Side-chain replacements in a minibinder against an Erwiniaceae EAL domain protein

The target, an EAL domain-containing protein: MIKLQQPLEIICDVLHTPAGRIVALDLHYDEPHSAAYRSVVGRLKLESLSTAQREEMLIHQLLSLESMSALLRQRQWLCCITLDFALAQRVTESAFIRHALQHLPFLRLSLSEAFPNLHDGIDNPLIRTLSEQLNTLWLSDLGAGYANLNAVQSHIFEAVRLDRRFFAENVHKSIFIVLLRQIMQMTNRLIVDGVENEAQRVMLEQQGVWALQNYLYAPLPLSKIGDLPD

The starting binder, 75 residues long: MNFIRLFVSFLRDVVENFDSREAKRQLREAWKLAEKFIKDPEEMKLLREEFEETLDEIERLFGNELGFWSILDED

Modelled complex:
């Protein structure tokens, strides 16, 4: 287990319509590094964190969002935090965490395509509890495993984000538009990350894609989101 | 800062929606979380006073059959 002695900074990915209006922020932890994305010195391995450490980091995110809530509500921006299975279980088991979530109605909880038994939709007791008693759900990483169209068809997710690698590998293929239209028959809010150029932005806008991740805006610290245009 | 305000709000929610089967367990879990999150002794003292006031209120309104004060024993 890696010991976290240095505080991680909450970083926001910016979700904006193809036309450029900011609609949401996706929160994660990263080092406040340059565009290099990596440093060989002092790098923390988040994947080795205990469930208790992940829970403390979640609470840190919730408290930080609460401190920013006047701005977020004024701007009408949604926020999204991703839960893995262990953390999702803790959320349903802790009345304190549920209480904190209820104070953040703009917050969405994202489940990845790798989330266990995602294909069961609302028949999954954990997904049912999250969706019915807590915050609105999003789905991330669609296409990473190909197994989860049934989950999208269940309509439990307000928004769906394509896996970045899936988009990069398929955006140039002739079949991509067909796949995109099929997905968009199942969700009203498709999010695309990894858009490379203006031709892609225009195509995605014409298909009715709801948001692009970081195409017009770079990621930034949560503390600095007030610098973004309203 | 915001932890204390949120925790006190949570304590009121527990009393207002009291469920004797769950309340003790949930308060115990929340108190353990507060001990991890609050590092300033003065803030912890203030939060402990609020928590004890909540335990007094639960005892007054619902009785003490469930031994809610044992949450503070840590043993």
């Amino acid at each position: 287990m890696i010991k976290l002695q240095q505080p991680l900074e909450i970083i926001c990915d910016v979700l904006h319509t193809p036309a450029g209006r900011i609609v949401a922020l996706d929160l994660h932890y990263d080092e406040p590094h340059s565009a290099a994305y990596r440093s060989v010195v002092g790098r923390l391995k988040l994947e080795s964190l205990s469930t208790a450490q992940r829970e403390e980091m979640l609470i840190h995110q919730l408290l930080s969002l609460e401190s920013m809530s006047a701005l977020l509500r004024q701007r009408q921006w949604l926020c999204c935090i991703t839960l893995d299975f262990a953390l999702a279980q803790r959320v349903t088991e802790s009345a304190f965490i549920r209480h904190a979530l209820q104070h953040l109605p703009f917050l969405r909880l994202s489940l990845s395509e790798a989330f266990p038994n995602l294909h069961d939709g609302i028949d999954n007791p954990l997904i049912r509890t999250l969706s019915e008693q807590l915050n609105t759900l999003w789905l991330s990483d669609l296409g990473a495993g190909y197994a989860n169209l049934n989950a999208v068809q269940s309509h439990i997710f307000e928004a769906v984000r394509l896996d970045r690698r899936f988009f990069a590998e398929n955006v140039h293929k002739s079949i991509f538009i067909v796949l995109l239209r099929q997905i968009m028959q199942m969700t009203n809010r498709l999010i695309v990350d990894g858009v490379e150029n203006e031709a892609q932005r225009v195509m995605l806008e014409q298909q009715g894609v709801w948001a692009l991740q970081n195409y017009l805006y770079a990621p930034l610290p949560l503390s600095k989101i007030g610098d973004l245009p309203d | 800062m915001n932890f204390i305000r949120l925790f006190v709000s949570f304590l009121r929610d527990v009393v207002e929606n009291f469920d004797s089967r769950e309340a003790k367990r949930q308060l115990r879990e929340a108190w353990k979380l507060a001990e991890k999150f609050i590092k300033d002794p003065e803030e912890m003292k203030l939060l402990r006073e609020e928590f004890e006031e909540t335990l007094d209120e639960i005892e007054r309104l619902f009785g003490n059959e469930l031994g809610f004060w044992s949450i503070l024993d840590e043993d």

The site lay on target helices, where hydrophobic I59, L63, A95, F96 and A100 sat among polar E56, S64, E66, S67, H99 and H103. The binder met it with its first two helices. All structures and effects of sequence changes described here were inferred by computation, not measured. Replacements always refer to the binder, and the working design is the best one up to that point.

1. F7→Y and L33→A changed a helix 1 ring that lay against target F96 and a helix 2 leucine that touched target I59 and F96. Once both were made, the predicted interaction was severely undermined. No reliable pose emerged. Adding a hydroxyl while removing bulk may have spoiled the hydrophobic cover over F96.

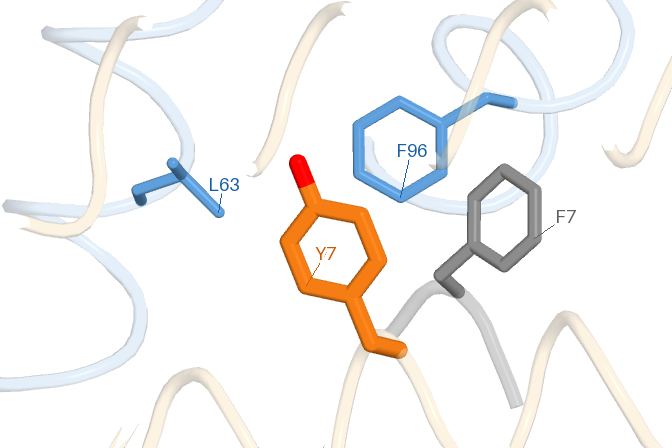
F7→Y near target L63 and F96, with the old side chain gray, the new one orange and target residues blue. The close-ups each come from a single predicted structure, whose polar contacts are dashed; the text goes by what most predictions agree on, which may be fewer bonds.

2. L6→W came with L33→M. Binder L6 had rested on target F96, H99, A100 and H103, and L33 on I59 and F96. The pair presumably made the binder far inferior to the working design, and its placement became uncertain. Tryptophan may have been too large, or flexible methionine a poor fit.

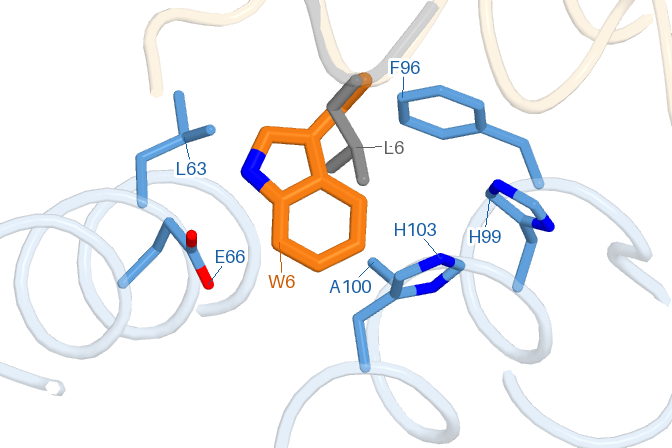
L6→W among target L63, F96, H99, A100 and H103.

3. F10→L and K36→E replaced a ring lying on target A95, F96 and H99 and a lysine that grazed target A52 and E56. The expected effect on affinity was strongly detrimental. The mutant had no dependable pose. Leucine offers less surface than phenylalanine, and glutamate could repel target E56, so either might have been responsible.

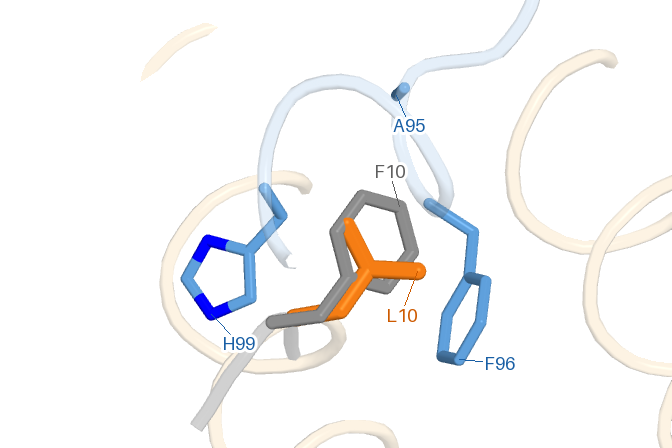
F10→L beside target A95, F96 and H99.

4. N2→F altered a loop residue that brushed target L63, E66 and S67, while F7→Y altered the ring on target F96. Predicted affinity went down. F2 settled against L63 and E66, but Y7 hardly reached F96, and binder R5 lost its salt bridge to target E66. Those losses may have outweighed the gains, which included a bridge from binder K36 to target E56.

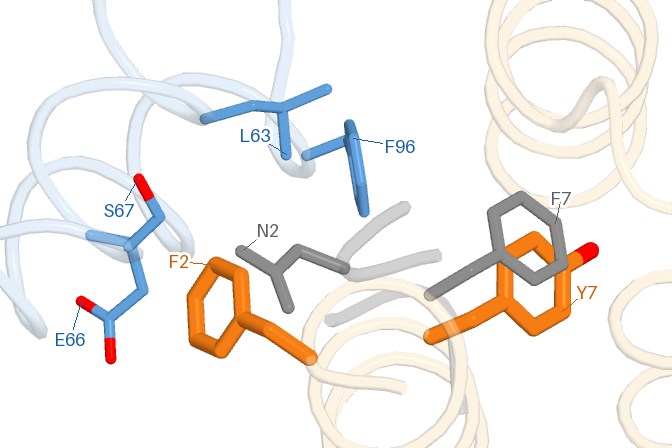
N2→F and F7→Y with target L63, E66, S67 and F96.

5. F3→Y added a hydroxyl to a helix 1 ring that touched target L63 and F96. In its presence, predicted binding appeared enhanced. Y3 left F96, kept L63 and hydrogen-bonded to target S64, while binder M1 came to rest on target S64, S67 and M68. Tyrosine probably suited this boundary between hydrophobic and polar surface. The mutant became the working design.

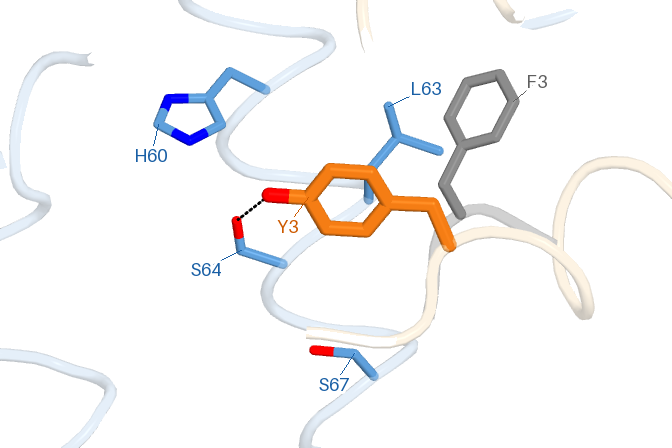
F3→Y near target H60, L63, S64 and S67, with the old binder laid onto the new pose.

6. L6→D and D13→N changed helix 1, where L6 now touched target L63, E66, F96 and A100, and D13 touched target H99. With these replacements, the modelled interaction was badly weakened. No trustworthy pose remained. The likelier cause was aspartate, which would put a negative charge against hydrophobic surface and near E66.

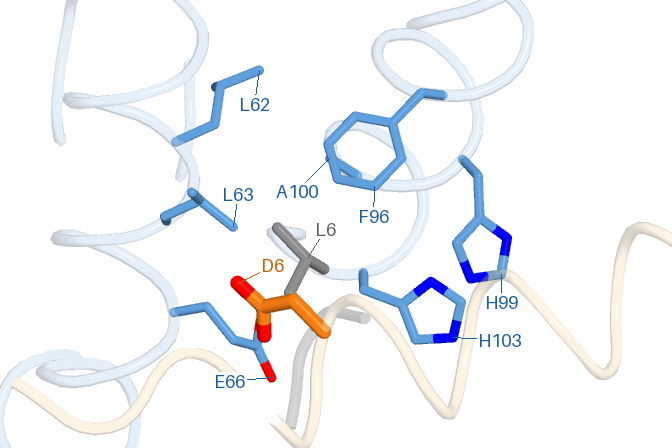
L6→D among target L62, L63, E66, F96, A100 and H103.

7. V14→I in helix 1 and F68→R in a loop replaced residues with no consistent target contact. They presumably made the binder superior to the working design. Neither new side chain engaged the target steadily, so contacts did not explain the gain. Both were carried forward.

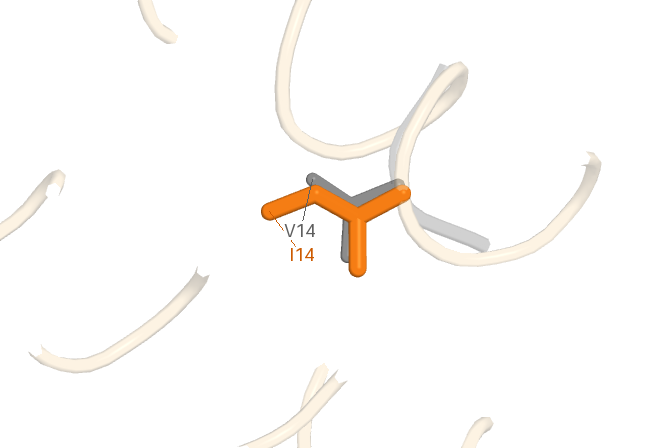
V14→I, with no target residue close enough to be drawn.

8. F10→Y and K36→R changed the ring on target A95, F96 and H99 and the lysine skimming target E56. The computed effect on affinity was detrimental. Y10 kept the old contacts and R36 formed salt bridges to target E55 and E56, but the pose shifted and binder Y3 lost its hydrogen bond to target S64. The shift may have cost more than the bridges returned.

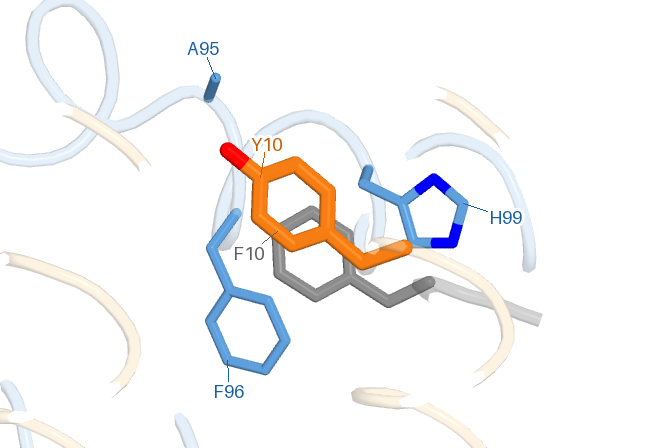
F10→Y beside target A95, F96 and H99.

9. Y3→F removed the hydroxyl from the residue that touched target L63 and bonded to S64. Predicted affinity fell sharply. F3 returned to target F96, the hydrogen bond vanished, and binder L6 and F7 slipped off target L63. Like mutant 5, this single replacement suggested that the hydroxyl helped seat helix 1.

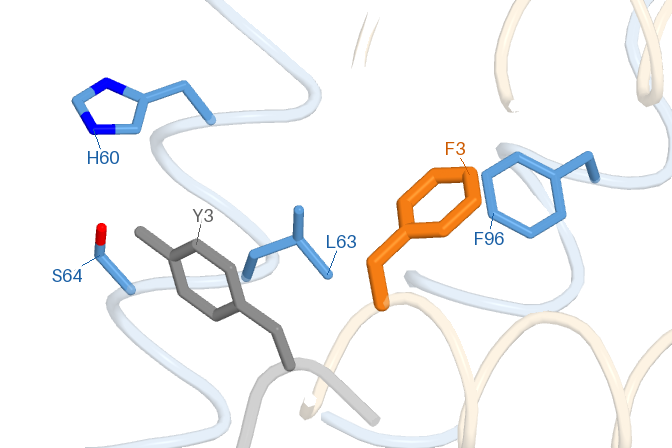
Y3→F near target H60, L63, S64 and F96.

10. N2→V and K36→R replaced residues that only grazed target S67 and E56, respectively. In their presence, modelled binding appeared enhanced. V2 remained marginal, but R36 lay against E56 and formed a salt bridge with it, and binder R5 gained a hydrogen bond to the backbone of target S67. Arginine's reach plausibly helped, though its share was not isolated. Both joined the working design. This also made F10→Y the likelier liability in mutant 8.

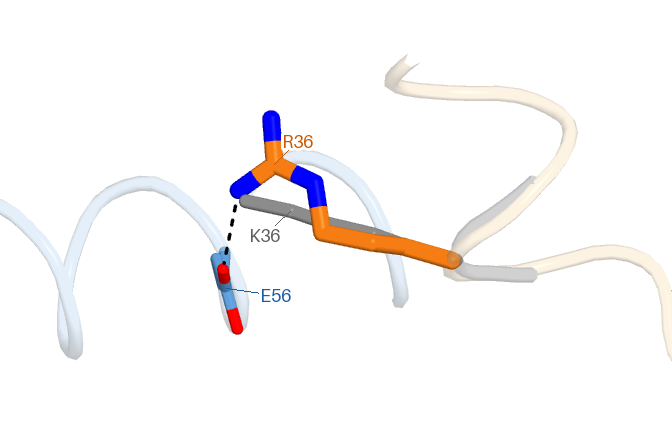
K36→R beside target E56.

11. F7→A and F10→W changed the rings covering target L63 and F96, and A95, F96 and H99, respectively. Once they were made, the predicted interaction was greatly undermined. The binder could not be placed with confidence. Alanine may have left a cavity, and tryptophan may have crowded its neighbors.

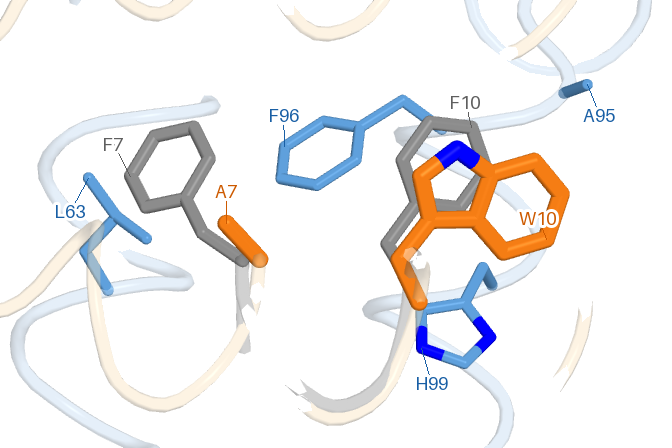
F7→A and F10→W with target L63, A95, F96 and H99.

12. L33→I changed the leucine on target I59 and F96, and E65→D a loop residue without lasting target contact. The pair presumably left the binder inferior to the working design. I33 kept the same partners, but binder M1 lost target S64, M68 and S223. Isoleucine branches close to the backbone and may have nudged the helix.

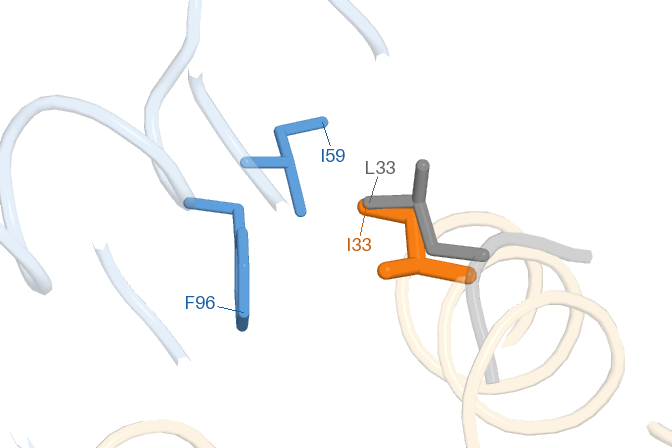
L33→I against target I59 and F96.

13. L33→I, again at target I59 and F96, was paired with N64→E, at a binder loop position that had no steady contact. The expected effect on affinity was heavily detrimental. I33 retained its partners, binder D13 gained a hydrogen bond to target H99, and binder R5 lost its bond to the S67 backbone. The steeper fall than in mutant 12 suggested that the loop mattered, though contacts did not show how.

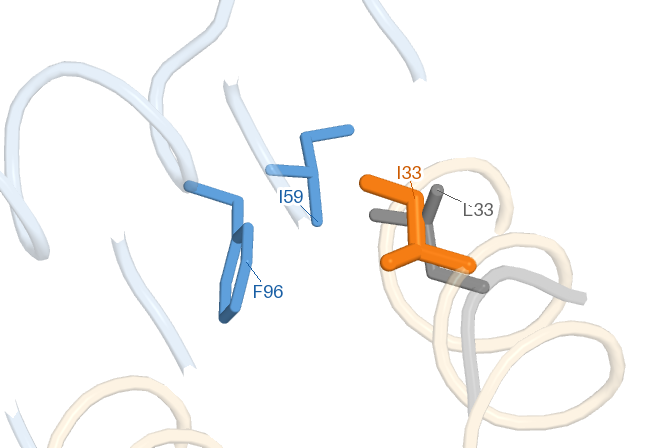
L33→I with target I59 and F96.

14. F7→L replaced the ring on target L63 and F96, and I71→V shortened a helix 4 residue with no persistent target contact. Predicted affinity dropped steeply. L7 reached only F96, while binder M1 lost target S64 and R5 its bond to the S67 backbone. Leucine was probably too small to span the patch, although V71 could have contributed.

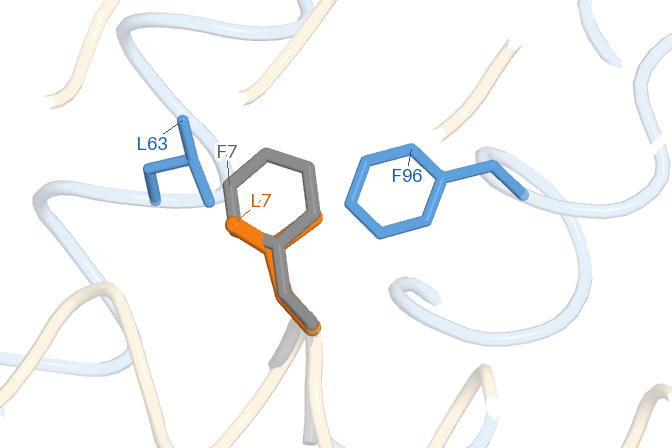
F7→L near target L63 and F96.

15. D56→E lengthened an acidic residue in binder helix 3 that made no regular target contact. In its presence, computed binding appeared much diminished. The glutamate made no steady contact either, yet the pose shifted and binder M1 left target S64, S67 and M68. The effect was presumably indirect, perhaps through the binder's fold.

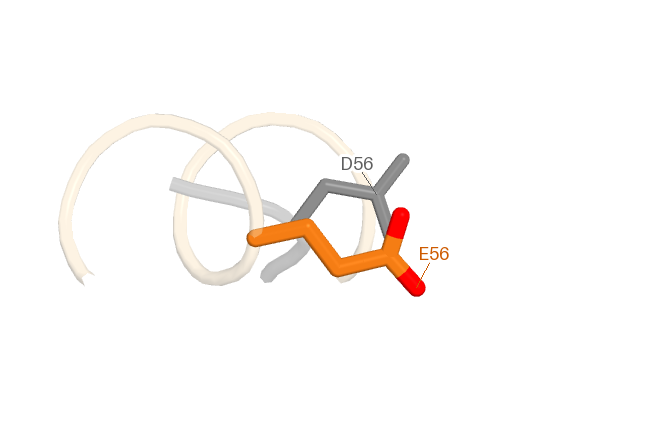
Binder D56→E, with no target residue near enough to be drawn.

16. L6→R replaced the leucine among target L62, L63, E66, A100 and H103, and F37→Y the helix 2 ring on target E56, I59, H60 and L63. With both made, the predicted interaction was severely undermined. R6 formed a salt bridge to E66 and hydrogen bonds to target H99 and H103, and Y37 bonded to the E56 backbone. However, binder M1 lost target M68 and S223, and R5 its bond to the E66 backbone. The new bonds may not have repaid the cost of burying polar groups.

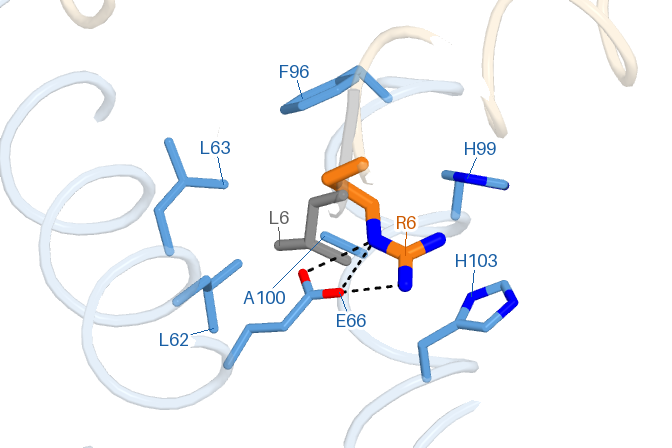
L6→R among target L62, L63, E66, F96, H99 and H103.

The best design overall was mutant 10, carrying N2→V, F3→Y, V14→I, K36→R and F68→R. It was predicted to bind far better than the start, with a confidently modelled interface.

Its sequence: MVYIRLFVSFLRDIVENFDSREAKRQLREAWKLAERFIKDPEEMKLLREEFEETLDEIERLFGNELGRWSILDED

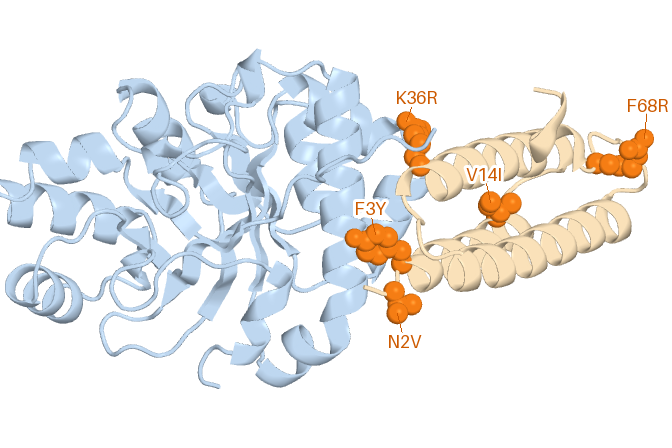
The final complex, with the target pale blue, the binder pale orange and side chains that differ from the start as orange spheres.

The predictions favored a hydrophobic center, with binder L6, F7, F10, L33 and F37 covering target I59, L62, L63, A95, F96 and A100. Every mutant that altered those leucines or phenylalanines fared worse, although each carried a second replacement.

At the rim, they favored polar partners. The best-supported was binder Y3, bonding to target S64. Binder R36 and R5 paired with target E56 and E66, S9 and D13 met target H99, and M1 rested near target S67 and M68.

The predictions argued against resizing the central side chains, putting charge at binder position 6 or placing an acid opposite target E56. Extra polar bonds did not guarantee a gain, and positions without target contact, such as binder D56, were not necessarily safe to change.